The target is a helix-turn-helix transcriptional regulator.

Target sequence: MSVDDAVTDEESAGTRRQLVALDRTVAEQADQHAITLESLLAILRSQRLDDRAARMLAIDTATTALVGLRMATDRQRRSMLEPVVGAFARLRSDLRPLERFSELDVQFVEPPATGRALPGEVAHAARAIVRSAVLAVVDAGEARRVRIQWDCDGWNLLVGIRDDGNGELTPHDDSLRPIAERVSALNGVLTVSATPGWGSSLEIRLPLDPPVEPEPLAESVRLTTREREVLHLVASGARNQTIADELGISANTVKFHVSNLLRKTEATTRAELAALAAAR

Starting binder sequence: SFKQFEFTIPPKDILDVIKLLKDEFKGSKMEVYLKKGGALIEITTKDGDLYAFTFTLTDVPDDFKPSDIDLSDLGFPPPIDPSDDYAFYQQDLN

Predicted structure:
């Protein structure tokens, strides 16, 4: 094996890692734009905002999004930690136009000052979720108040949104679907309850530490048929002797295939290899 | 899970009901909503079960305000957003 071949292999691996990282950044930017467009559509489709209020709120929403887009020159902020106090202050700023142009009293319960810093992705999603929920409350038209509360249990951001309407927002309300999709994308939990005459409550839990998910195998990683069979059995927790028996080969041959799988996938442990196999 | 219960009581009985529920649901989160015509006590257990106890108030004095009900002796911090027609309290029950 020549030195030139080894250097070329490392450069190819580095290029693949860069392409995967770029793809994630593009997906995150697309999510940001989708959130903005969904907010604009909700505003423009609202049956409860008159045309002047909808126009002004749409302009403020679009202007805020454009400012945020220009500040995406700090795109590393989405992957960096954000202090809870600053994230909450940005939420208050995001909601100021709704407060000014609706008759809804938006009440904020301050998070603990010593709260854990938030991953930027979580902070951005939480602000989008709250904005969408407040718009749904405005559109339902029965509430005079909405209370927004952020808290942290050490592992999750806990977001509570409670209105004082008649319980109009129920678990099956179509207006909540975009919220449910965002929560699911972050492996969180959305709980919706409505108590007739006492309002609706949205309780959202967003993990602060993403699950340890391996990157999916790059499409350019080519595994032989035998290697795929071994990988599948490794993913199921089978020991080498069990794999050998199942495939009709020796345990030493299984060890060889596992070693090759580790090399091809750039995994360093059997557990890491099993995790990669569980990914799509 | 979610369970809802409905009751009718006079305002003078609210504190006794809250005290009873605090004892029954130790380790849970309690939220108390008060308005002139009613009360809602919501309890969220550690397991994630939600109980909603709704109360229609009878024999309400003309000058009754939700803030007239003082929960400080039951260990609640001050109400979060009080007004003449609305009060909200919350507490983690120990």
């Amino acid at each position: 094996m020549s030195v030139d071949d080894a250097v070329t292999d490392e450069e190819s691996a580095g290029t693949r890692r860069q392409l995967v990282a770029l793809d994630r950044t593009v997906a995150e930017q697309a999510d940001q734009h989708a959130i903005t467009l969904e907010s604009l559509l909700a505003i423009l489709r609202s049956q409860r905002l008159d045309d002047r209020a909808a126009r002004m709120l749409a302009i403020d929403t679009a202007t805020t999004a454009l400012v945020g887009l220009r500040m995406a020159t700090d795109r590393q902020r989405r992957s960096m930690l954000e202090p809870v106090v600053g994230a909450f202050a940005r939420l208050r700023s995001d909601l100021r136009p709704l407060e000014r142009f609706s008759e809804l009293d938006v009440q904020f319960v301050e998070p603990p000052a010593t709260g854990r810093a938030l991953p930027g992705e979580v902070a951005h999603a939480a602000r989008a979720i709250v904005r969408s929920a407040v718009l749904a409350v405005v559109d339902a038209g029965e509430a005079r108040r909405v209370r927004i509360q952020w808290d942290c249990d050490g592992w999750n951001l806990l977001v509570g949104i409670r209105d004082d309407g008649n319980g109009e927002l129920t678990p099956h309300d179509d207006s909540l679907r975009p919220i449910a999709e965002r929560v699911s994308a972050l492996n969180g939990v959305l709980t919706v309850s409505a108590t007739p005459g006492w309002g609706s409550s949205l309780e959202i839990r967003l993990p602060l530490d993403p699950p340890v998910e391996p990157e999916p195998l790059a499409e350019s990683v080519r595994l032989t048929t035998r290697e795929r069979e071994v990988l599948h059995l490794v993913a199921s927790g089978a020991r080498n002797q069990t794999i050998a028996d199942e495939l009709g080969i020796s345990a030493n041959t299984v060890k060889f295939h596992v070693s090759n799988l580790l090399r091809k996938t750039e995994a360093t442990t059997r557990a890491e290899l099993a995790a990669l196999a569980a990914a799509r | 899970s979610f369970k809802q219960f409905e009751f009718t009581i006079p305002p003078k009985d609210i504190l006794d009901v809250i005290k009873l529920l605090k004892d029954e649901f130790k380790g849970s989160k309690m939220e108390v909503y008060l308005k002139k015509g009613g009360a809602l006590i919501e309890i969220t257990t550690k397991d994630g079960d939600l109980y909603a106890f709704t109360f229609t108030l009878t024999d309400v004095p003309d000058d009754f305000k939700p803030s007239d009900i003082d929960l400080s002796d039951l260990g609640f911090p001050p109400p979060i957003d009080p007004s003449d027609d609305y009060a909200f309290y919350q507490q983690d029950l120990n």

Every structure and effect described here comes from computation, and none from an assay.

What does F88L do to the starting binder, the first parent?

Prediction: The effect is negative. Binder F88 lies in strand 5 against target R147. Leucine keeps that contact, but its branched chain may cover arginine less well than a flat ring does. Binder L40 and E42 also lose their contacts with target T195. The parent stays.

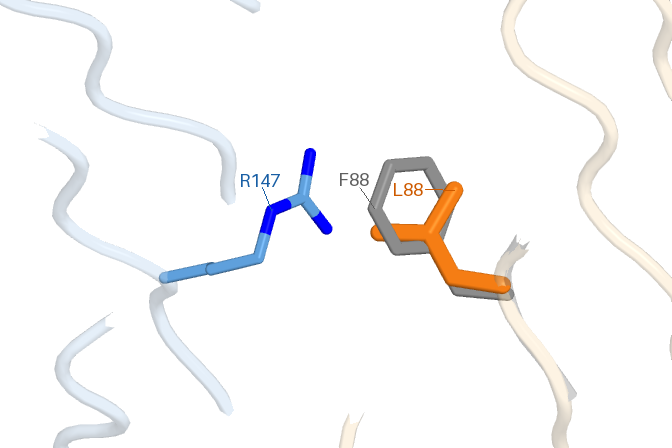
F88L beside target R147, with the old side chain gray, the new one orange and target residues blue. Each close-up shows one of several predicted models, with close polar atoms joined by dashes; only those that persist from model to model count as bonds in the text.

How does the binder respond to A39D in strand 3?

Prediction: Affinity is predicted to be far lower. Alanine only grazes target W198, and the mutant cannot be placed reliably on the target. A charge may be hard to accommodate near that ring, or aspartate may disturb the strand. The replacement is dropped.

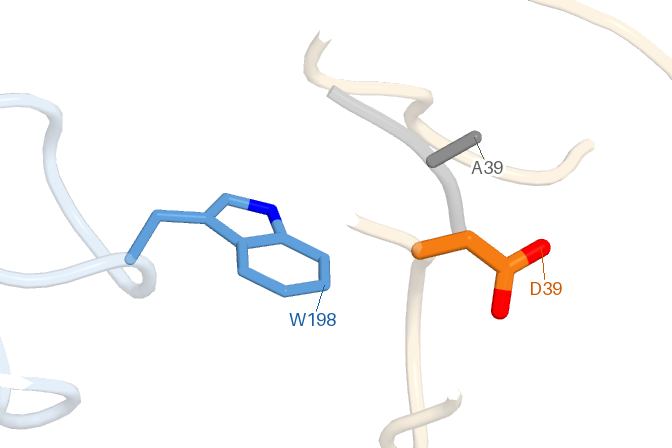
A39D with target W198.

What happens with K35F in strand 2?

Prediction: The effect is strongly negative. Binder K35 rests against target W198 and donates a hydrogen bond to the backbone of target G197. The mutant has no dependable bound arrangement, possibly because a phenyl ring has neither lysine's flexibility nor its donor group. The parent is kept.

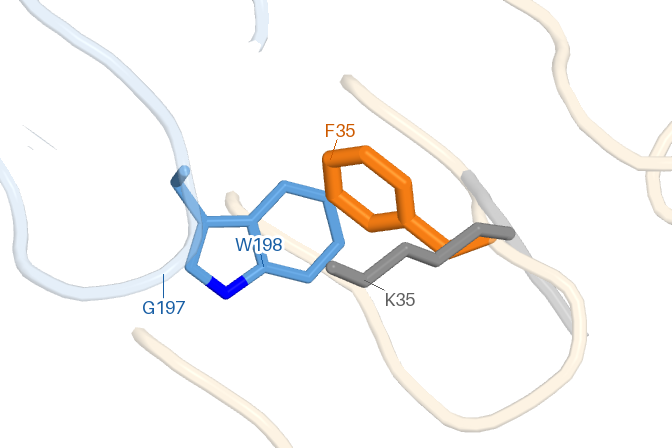
K35F laid onto the parent's pose, with target G197 and W198.

How does D23K+L50K compare with the parent?

Prediction: This mutant has higher predicted affinity and becomes the parent. Binder position 23, in helix 1, makes no lasting target contact with either side chain. In strand 4, L50 hardly reaches target S193, whereas K50 hydrogen-bonds to it and forms a salt bridge with target E203, despite the nearby positive charge of target R162.

Elsewhere, binder S83 gains a hydrogen bond to target R145, while binder Y33 loses its bond to R162 and binder L40 leaves target T195. K50's polar contacts are a plausible source of the gain, but neither replacement is tested alone.

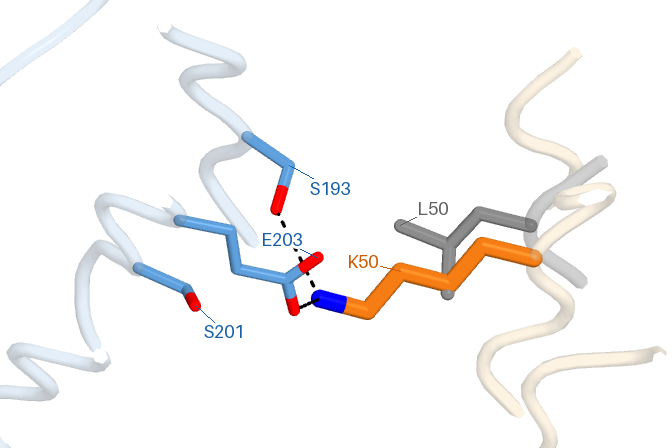
L50K with target S193, S201 and E203.

What is the effect of Q4L in strand 1?

Prediction: The effect is about neutral. Glutamine hydrogen-bonds to the backbone of target A194, while leucine only brushes target T195 and P196. Binder Y33 regains its bond to target R162, so loss and gain may cancel. The parent is unchanged.

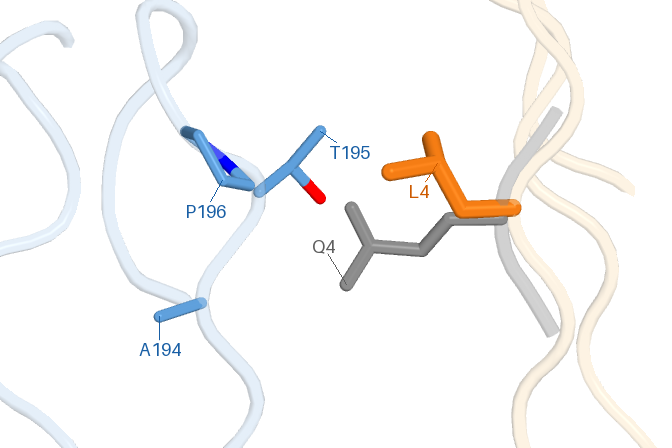
Q4L with target A194, T195 and P196.

Where does A52E+Q90M leave the design?

Prediction: Its predicted affinity is lower. In strand 4, A52 just reaches target T195, while E52 hydrogen-bonds to it and forms a salt bridge with target R162. In strand 5, both Q90 and M90 skim target V109 and Q149.

The added contacts do not explain the loss. Binder E42 already engages the same two partners, so a second carboxylate might crowd it, though Q90M could also be responsible. Neither replacement is kept.

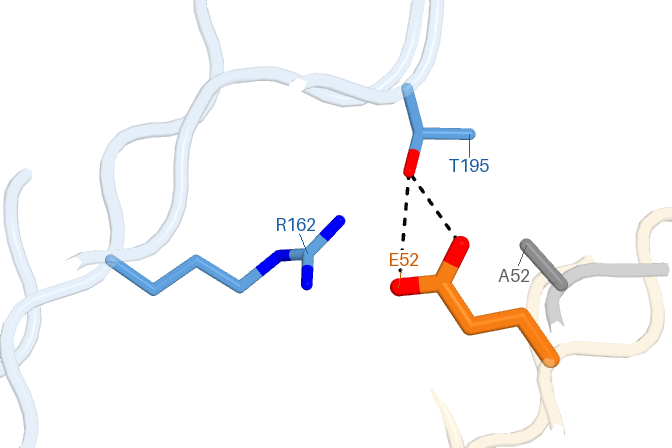
A52E with target R162 and T195.

What follows from K50R+Y86L?

Prediction: The effect is negative, and the parent stays. Binder R50 keeps the hydrogen bond to target S193 and remains near the like-charged target R162, but lacks lysine's salt bridge to target E203. In a binder loop, Y86 lies against target R145, which the smaller leucine scarcely meets. Either loss could account for the result.

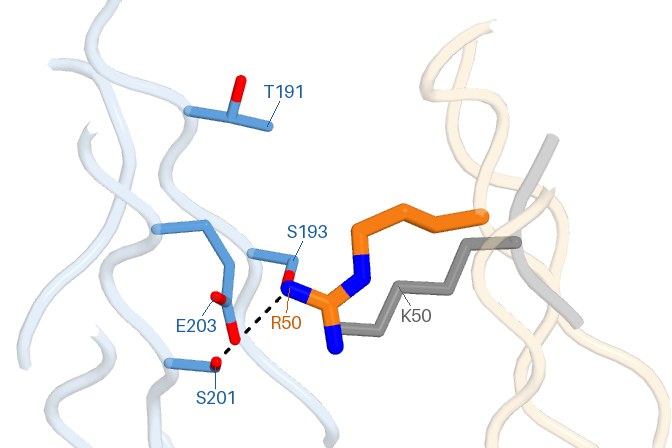
K50R with target T191, S193, S201 and E203.

How does Q4L+K35R+T54V fare?

Prediction: The effect is positive, and all three replacements carry forward. Binder L4 again trades the bond to target A194 for light contact with T195 and P196. Binder R35, like lysine, bonds to the backbone of target G197 and leans on W198. In strand 4, V54 meets W198 as threonine did, with a methyl in place of the hydroxyl. Binder Y33 recovers its bond to target R162, and binder L40 returns to T195.

Since Q4L alone is about neutral, the gain probably involves K35R, T54V or both. A broad guanidinium group and a more hydrophobic neighbor could each suit the tryptophan ring.

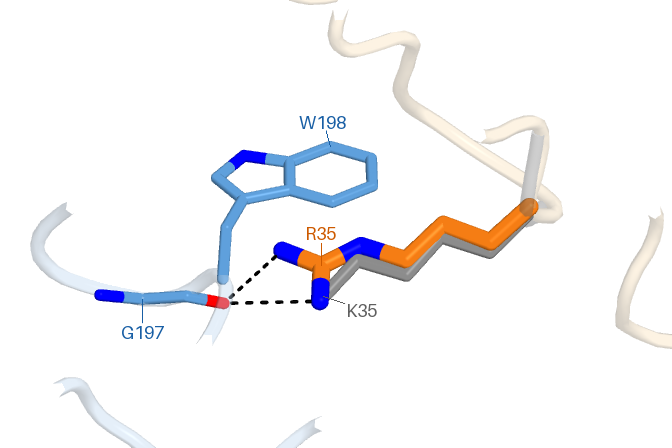
K35R with target G197 and W198.

What does A39E+E42F do in strand 3?

Prediction: Predicted affinity is far lower, and the mutant finds no reliable position on the target. Binder E42 forms a salt bridge with target R162 and a hydrogen bond to T195, neither of which phenylalanine can make. A39E also puts an acid near target W198, as A39D did. Either replacement might be enough to cause the drop, and both are discarded.

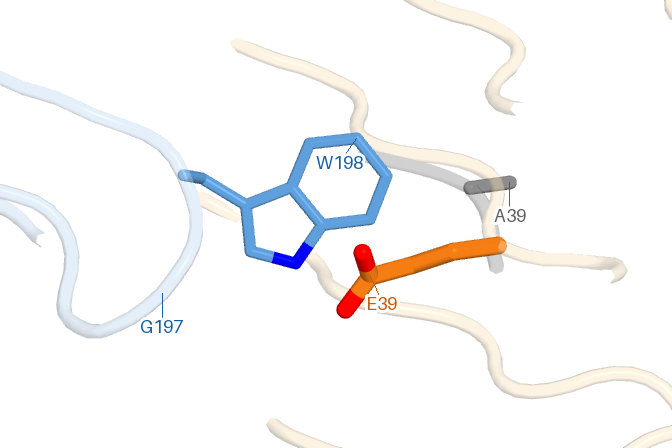
A39E laid onto the parent's pose, with target G197 and W198.

What about Y33I+R35K in strand 2?

Prediction: The effect is negative. Binder Y33 hydrogen-bonds to target R147 and R162 and nestles against both, as well as W198. Isoleucine keeps contact with R162 and W198, but has no hydroxyl and loses R147 altogether. Binder K35 still touches W198, though here it misses the G197 backbone. The lost hydrogen bonds are a likely cause, but their shares cannot be separated. The parent is retained.

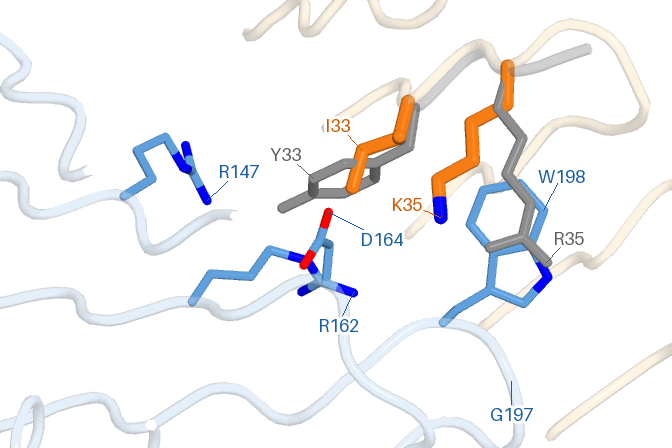
Y33I+R35K with target R147, R162, D164, G197 and W198.

How does Y33W+R35M behave at the same positions?

Prediction: A large negative effect leaves the parent in place. The mutant yields no trustworthy complex, so the explanation rests on chemistry. Tryptophan is bulkier than tyrosine and lacks the hydroxyl that bonds to target R147 and R162. Methionine cannot donate arginine's hydrogen bond to target G197. Either or both may matter.

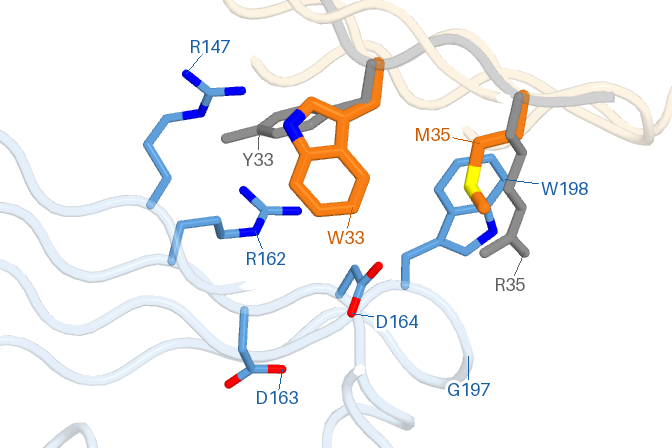
Y33W+R35M with target R147, R162, D163, D164, G197 and W198.

What comes of L40M+E42H+D85N?

Prediction: This mutant's predicted affinity is much lower. In strand 3, M40 preserves leucine's contacts with target T195 and W198. H42 keeps the hydrogen bond to T195 but gives up the salt bridge to target R162. In a binder loop, D85 pairs with target R144 and R145, whereas neutral N85 holds no consistent contact. Binder K50 also loses its bond to target S193 and its proximity to R162.

Removing two acids from an arginine-rich surface is the likeliest explanation, although no replacement is isolated. None is carried forward.

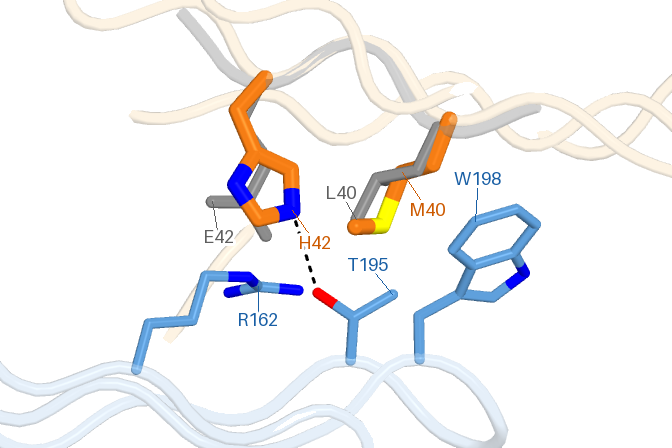
L40M+E42H with target R162, T195 and W198.

What difference does L34F make in strand 2?

Prediction: Predicted affinity is higher, and the mutant becomes the parent. Neither side chain makes sustained contact with the target, so the contacts offer no explanation. Neighboring side chains in a strand usually point to opposite faces, so F34 may fill the binder's interior and steady Y33 and R35 from behind.

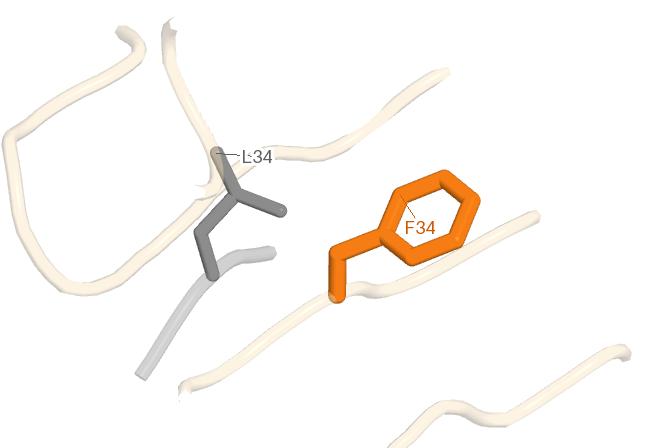
L34F, with no target residue close enough to be drawn.

What is the result of E31L in strand 2?

Prediction: The effect is strongly negative, and the parent stays. Binder E31 forms a salt bridge with target R147, although it lies near the like-charged target E203. Leucine has no persistent target contact. Binder Y33 also loses its hydrogen bond to R147, and binder K50 is no longer close to target R162. This suggests that the glutamate both attracts R147 and holds it in position for the tyrosine.

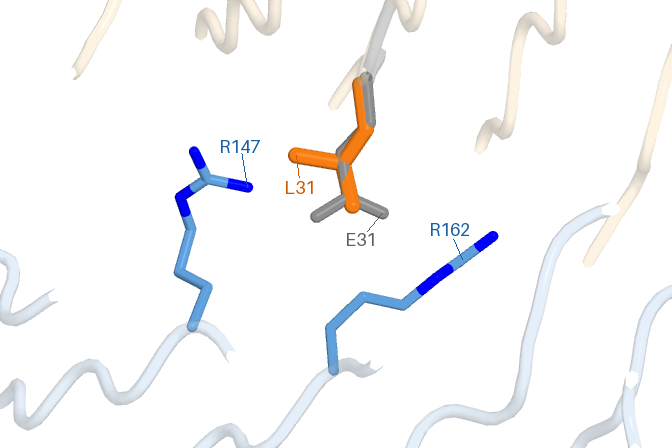
E31L with target R147 and R162.

The best design overall carries Q4L+D23K+L34F+K35R+L50K+T54V. Its predicted affinity is far higher than that of the starting binder, and its interface is modelled with confidence.

Final binder sequence: SFKLFEFTIPPKDILDVIKLLKKEFKGSKMEVYFRKGGALIEITTKDGDKYAFVFTLTDVPDDFKPSDIDLSDLGFPPPIDPSDDYAFYQQDLN

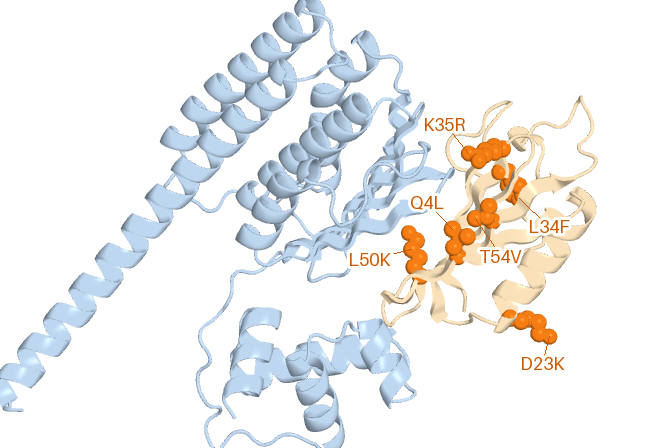
The whole final complex, with the target pale blue, the binder pale orange and side chains that differ from the start as orange spheres.

The predictions favor a binder that meets the target's arginines with acids and aromatic rings. Binder E31 pairs with target R147, E42 with R162, and D85 with R144 and R145. Binder Y33 links R147 and R162 through hydrogen bonds, while F88 and Y86 lie against R147 and R145, respectively. The evidence is most direct for E31 and F88, each replaced alone.

Around target W198, the favored arrangement has nonpolar surface from binder Y33, L40 and V54, a small alanine at 39, and a long, positively charged side chain at 35 that can bond to the G197 backbone. Binder K50 supplies a hydrogen bond to target S193, although its salt bridge to E203 is absent from the final model. Away from the interface, phenylalanine is preferred to leucine at binder position 34.

The predictions weigh against removing the arginine-facing acids, swapping the interface aromatics for aliphatic side chains, placing an acid at binder position 39, or making position 35 nonpolar. They also caution against judging by added contacts alone, since the mutant carrying A52E gains a salt bridge and still has lower predicted affinity.